# Designing a minibinder against a putative ribosomal subunit interface protein

The surface covered by the binder is formed by two helices, neighbouring loops and part of a strand, and it mixes nonpolar side chains with polar and charged ones. It belongs to a putative ribosomal subunit interface protein from Sutterellaceae, possibly a single domain of it. All structures and outcomes described here are model predictions, not experimental measurements.

Target sequence: MAQALQVTFHGISRSEAVEQAIQKELNDLSKFDRNLGPCHATITQEGHQTMGAYTVRVTIVASGSDLVVSRTNNDVMLAIREAFDTLRRSVKDAAEKLRGH

Starting binder, 81 residues: QSYYFFYQEYRYASRQASPGQRRQLRALFERTMRRAREIERELEELRGGDEEDEERRLSLLFRIDILQDNYRKQVQRILAQ

Every change below falls in the binder's third helix. Each mutant is built from the best design so far, called the reference, and compared with it.

## 1. Phe62Leu

In the Phe62Leu mutant, predicted binding is weaker than in the reference. The binder's Phe62 packs against Ile12, Ser15, Val18, Tyr54 and Val76 of the target, whereas the mutant cannot be placed with confidence. Leucine is also hydrophobic, but probably too small to fill this pocket.

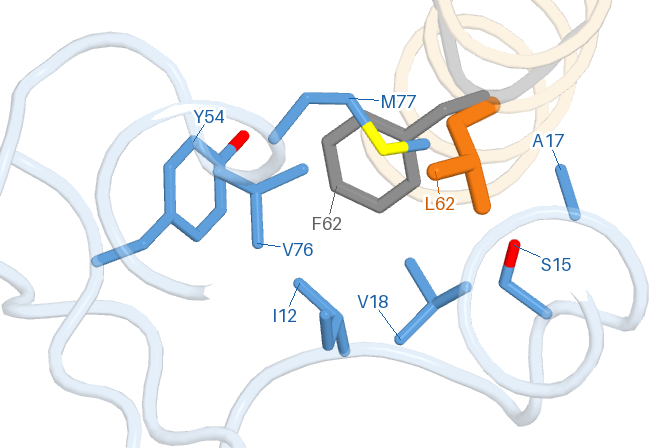
Phe62Leu overlaid on the reference pose near target Ile12, Val18, Tyr54 and Val76, with the old side chain gray, the new one orange and target residues blue. Throughout, dashed lines are the polar contacts of just the one model drawn; the text counts only contacts that most of the models share.

## 2. Glu54Asp

The binder bearing Glu54Asp underperforms the reference in prediction, with no reliable binding pose. Glu54 only grazes the target's Lys24, and aspartate keeps its charge on a shorter side chain. So faint a contact does not explain the result.

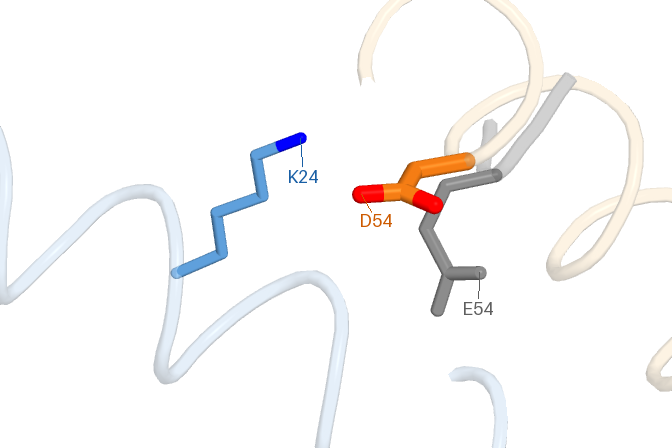
Glu54Asp beside target Lys24.

## 3. Asp69Trp

Predicted affinity following Asp69Trp is lower. Asp69 hydrogen-bonds to the target's Ser13, and the mutant's position is uncertain. A bulky indole may be hard to accommodate beside this loop.

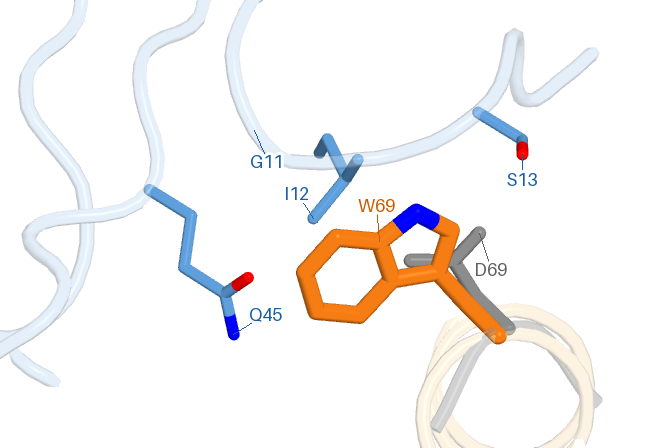
Asp69Trp overlaid on the reference pose near target Gly11, Ile12 and Ser13.

## 4. Glu51Asp/Leu58Gln/Leu61Gln/Asp65Asn

With Glu51Asp/Leu58Gln/Leu61Gln/Asp65Asn in the binder, computed affinity falls, and no dependable pose emerges. In the reference, Leu58 packs against target Gln20, Ala21 and Met77, and Asp65 hydrogen-bonds to Ser15. Glu51 and Leu61 merely brush the target's Lys24 and Ala17, respectively. Making position 58 polar is a plausible cost, but the changes cannot be separated.

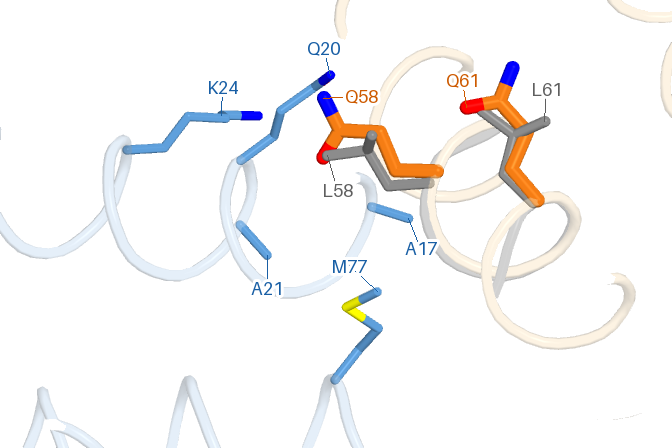
Leu58Gln and Leu61Gln overlaid on the reference pose near target Ala17, Gln20, Ala21 and Met77.

## 5. Ile66Tyr

Ile66Tyr loosens the binder's predicted grip. Ile66 rests against the target's Ile12, while the mutant has no well-defined placement. A large, rigid ring may fit poorly here.

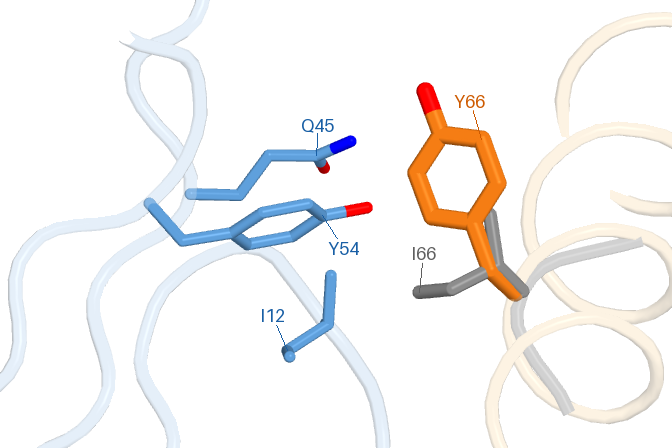
Ile66Tyr overlaid on the reference pose near target Ile12, Gln45 and Tyr54.

## 6. Leu58Asn/Phe62Tyr/Asp65Ile/Asp69Leu

The modelled interface for Leu58Asn/Phe62Tyr/Asp65Ile/Asp69Leu is likely worse than that of the reference, and its geometry is unresolved. Two nonpolar packing residues gain polar groups, while the aspartates that bond to target Ser15 and Ser13 become hydrocarbons. Any of these changes could contribute.

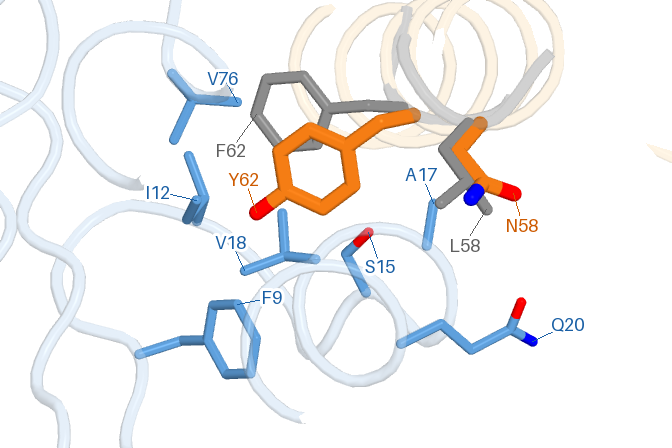
Phe62Tyr and Leu58Asn overlaid on the reference pose near target Ile12, Val18, Gln20 and Val76.

## 7. Leu58Val

The Leu58Val mutant is predicted to bind more weakly than the reference, without a trustworthy pose. Valine may not reach target Ala21 and Met77 as leucine does, and its branching near the backbone is less favorable in a helix.

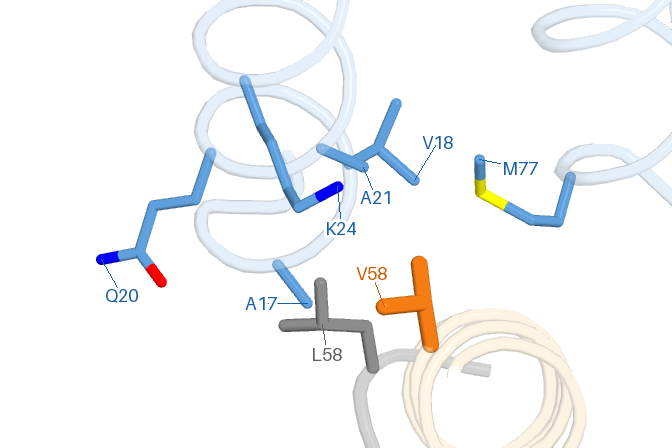
Leu58Val near target Gln20, Ala21 and Met77.

## 8. Phe62Tyr

The binder bearing Phe62Tyr is computed to underperform the reference, and its placement is unclear. Tyrosine adds only a hydroxyl, but that group needs room and a hydrogen-bond partner. The pocket lined by target Ile12, Val18 and Val76 may offer neither. Together with Phe62Leu, this suggests a close fit to phenylalanine.

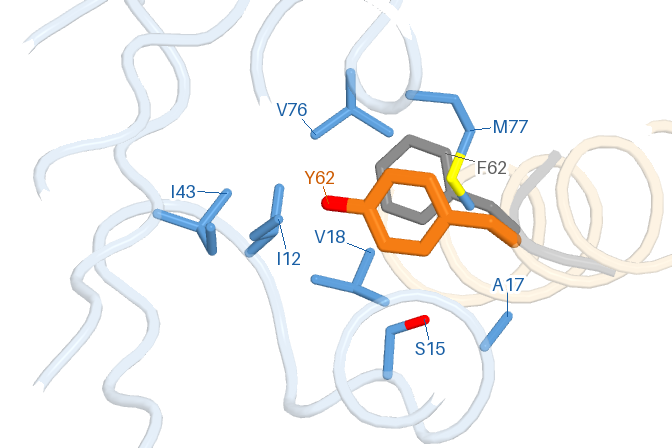
Phe62Tyr overlaid on the reference pose near target Ile12, Val18 and Val76.

## 9. Glu55Lys

Predicted affinity after Glu55Lys turns out lower. Glu55 forms a salt bridge with the target's Arg81, and the mutant finds no convincing pose. A positive charge facing that arginine probably replaces attraction with repulsion.

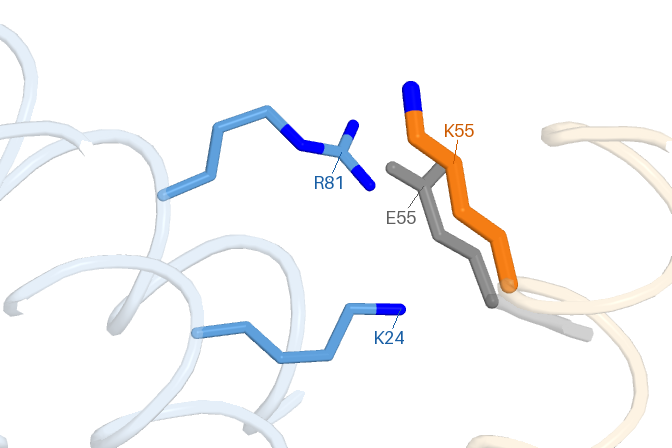
Glu55Lys near target Lys24 and Arg81.

## 10. Leu58Phe

When Leu58Phe is introduced, modelled affinity falls and the pose becomes uncertain. The ring may be too broad for leucine's place against target Gln20, Ala21 and Met77. Since valine also fares worse, shape seems to matter here as well as hydrophobicity.

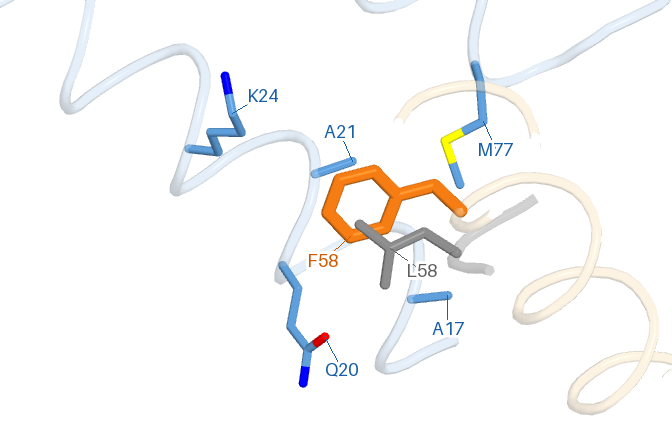
Leu58Phe near target Gln20, Ala21 and Met77.

## 11. Glu54Asp/Leu58Asp/Ser59Leu/Ile66Leu

Glu54Asp/Leu58Asp/Ser59Leu/Ile66Leu loosens the computed grip, leaving no credible pose. Aspartate at 58 puts a charge where leucine packs, Ser59 is enlarged where it skims target Met77, and the side chain against target Ile12 is reshaped. Glu54Asp already fares worse alone, so the blame cannot be assigned to position 58.

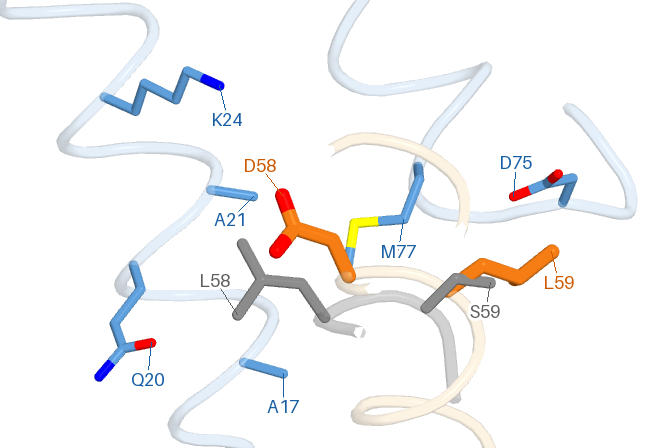
Leu58Asp and Ser59Leu near target Ala21, Asp75 and Met77.

## 12. Glu55Trp

The predicted interface for Glu55Trp is far better than that of the reference. In place of glutamate's salt bridge to Arg81, tryptophan packs against target Ala21, Lys24, Glu25, Met77 and Arg81. The binder's Glu52 now forms a salt bridge with Arg81, while Leu58 loses contact with Gln20.

Long charged side chains have hydrocarbon stems that can pack against an aromatic ring. The gain probably comes from covering this broad surface across both target helices while Arg81 keeps an acidic partner. This mutant becomes the reference.

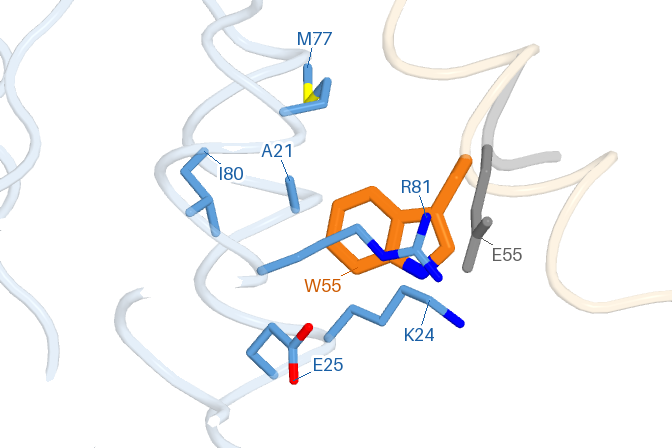
Glu55Trp among target Ala21, Lys24, Glu25, Met77 and Arg81.

## 13. Ile66Gln

In the Ile66Gln mutant, predicted binding is about as strong as in the new reference. Packing against target Ile12 gives way to a hydrogen bond with Tyr54, apparently an even exchange. The change is not kept.

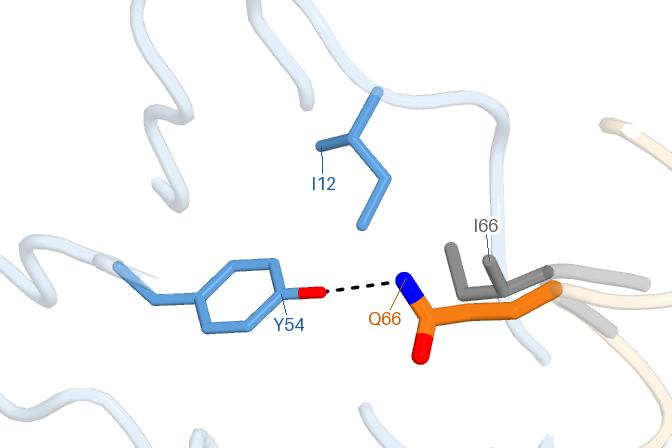
Ile66Gln near target Ile12 and Tyr54.

## 14. Ser59Thr

The binder bearing Ser59Thr is predicted to perform like the reference. Both side chains make only glancing contact with target Asp75 and Met77, so the extra methyl seems to add little. Serine stays.

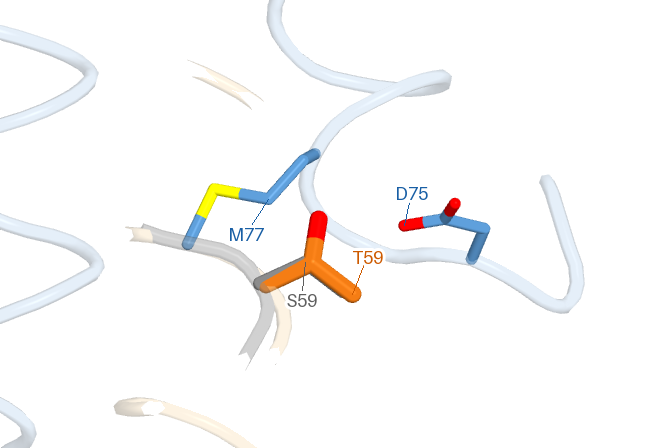
Ser59Thr near target Asp75 and Met77.

## 15. Ile66Met

Computed affinity following Ile66Met is essentially unchanged. Flexible methionine packs against target Ile12 as isoleucine does, which suggests that branching is not required. The reference stands.

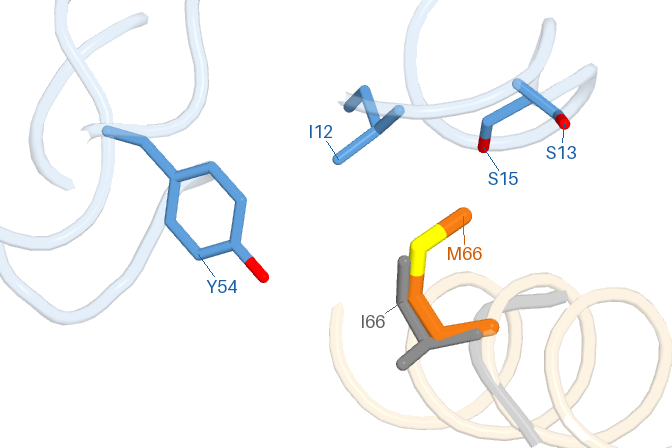
Ile66Met near target Ile12, Ser13, Ser15 and Tyr54.

## 16. Asp69Glu

With Asp69Glu in the binder, predicted affinity holds. Glutamate retains the hydrogen bond to target Ser13, adds one to its backbone and packs against it, but the binder's Asp65 stops packing against Ser15. Added contacts need not bring a net gain, and the change is set aside.

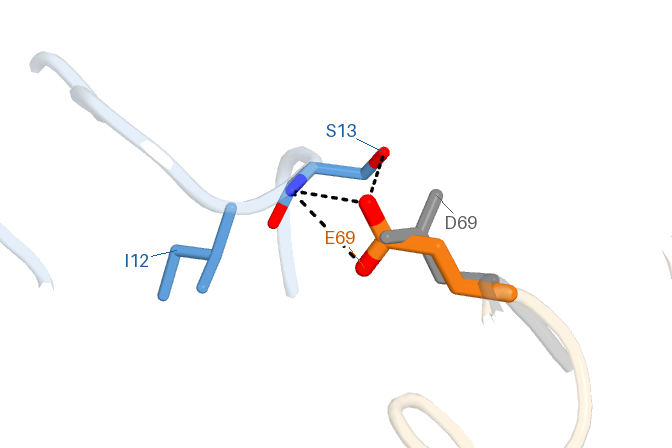
Asp69Glu near target Ile12 and Ser13.

## 17. Glu54Asp/Ile66Gln/Gln68Lys/Asp69Gly

Glu54Asp/Ile66Gln/Gln68Lys/Asp69Gly tightens the predicted grip. Gln66 gives up isoleucine's contact with target Ile12 to pack against Ser13 and hydrogen-bond to its backbone. Gly69 loses aspartate's hydrogen bond and only brushes Ser13. Asp54 no longer packs against Lys24 as Glu54 does in this reference, and position 68 makes no lasting contact before or after.

Among unchanged binder residues, Leu58 gains packing against target Ala17, and Asp65 gains hydrogen bonds to the backbone of Glu16 and Ala17. An acidic group suits this spot, since backbone amides at the start of a helix lack their usual partners.

Removing the side chain at 69 may let the binder settle differently against the loop, but no single change can be credited. Ile66Gln is neutral alone, and Glu54Asp is unfavorable in the starting design, so context evidently matters. All four changes are carried forward.

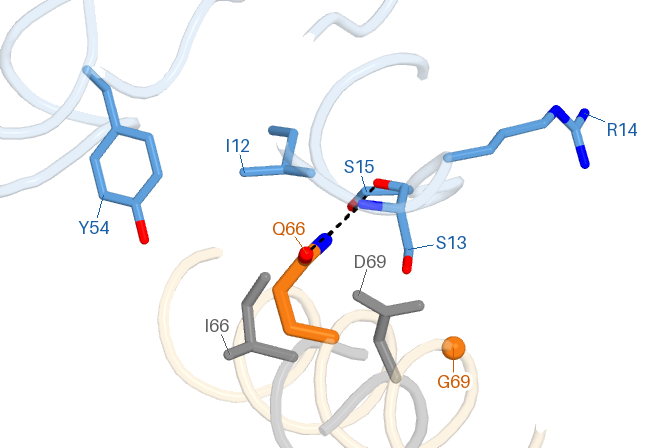
Ile66Gln and Asp69Gly near target Ile12, Ser13, Arg14 and Ser15.

## 18. Glu51Asn

The modelled interface for Glu51Asn is likely on a par with that of the reference. Glu51 grazes target Arg81, and asparagine grazes both Arg81 and Lys24. Charge seems to matter little at this peripheral position, and the change is not adopted.

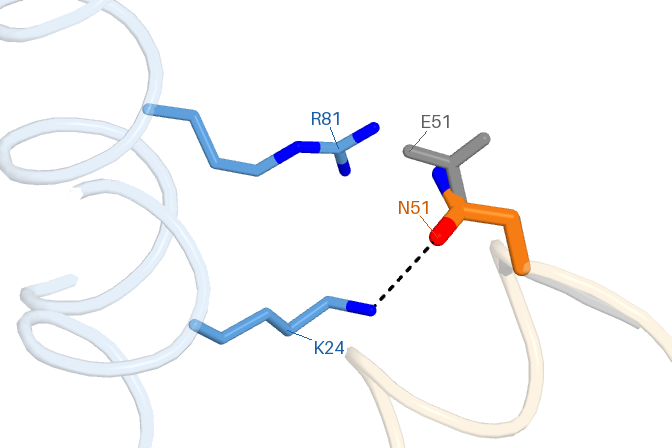
Glu51Asn near target Lys24 and Arg81.

## What this target wants from a binder

The best design is mutant 17, which carries Glu54Asp/Glu55Trp/Ile66Gln/Gln68Lys/Asp69Gly. It is predicted to bind far better than the starting design, and its interface is modelled with confidence.

Final sequence: QSYYFFYQEYRYASRQASPGQRRQLRALFERTMRRAREIERELEELRGGDEEDDWRRLSLLFRIDQLKGNYRKQVQRILAQ

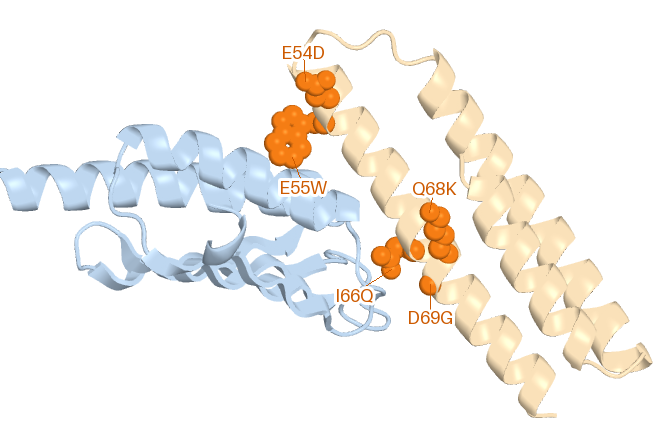
The final complex, with the target pale blue, the binder pale orange and side chains that differ from the start shown as orange spheres.

The predictions favor a helix with three nonpolar anchors along one face. Tryptophan at 55 covers target Ala21, Met77 and the adjoining charged side chains, and gives the one large gain traceable to a single change. Leucine at 58 lies against Ala17, Ala21 and Met77. Phenylalanine at 62 fills the pocket formed by Ile12, Ser15, Val18, Tyr54 and Val76.

Polar contacts flank these anchors in the favored model. The binder's Glu52 pairs with target Arg81, Asp65 bonds to Ser15 and the backbone of Glu16 and Ala17, and Gln66 bonds to the backbone of Ser13. Positions 51 and 59 tolerate the modest changes tried singly, and 69 can be glycine, at least alongside its companion changes.

The predictions, drawn here from the starting design, argue against a positive charge at 55, smaller or larger replacements for Leu58, leucine or tyrosine at 62, and bulky aromatic rings at 66 or 69 beside the target's loop.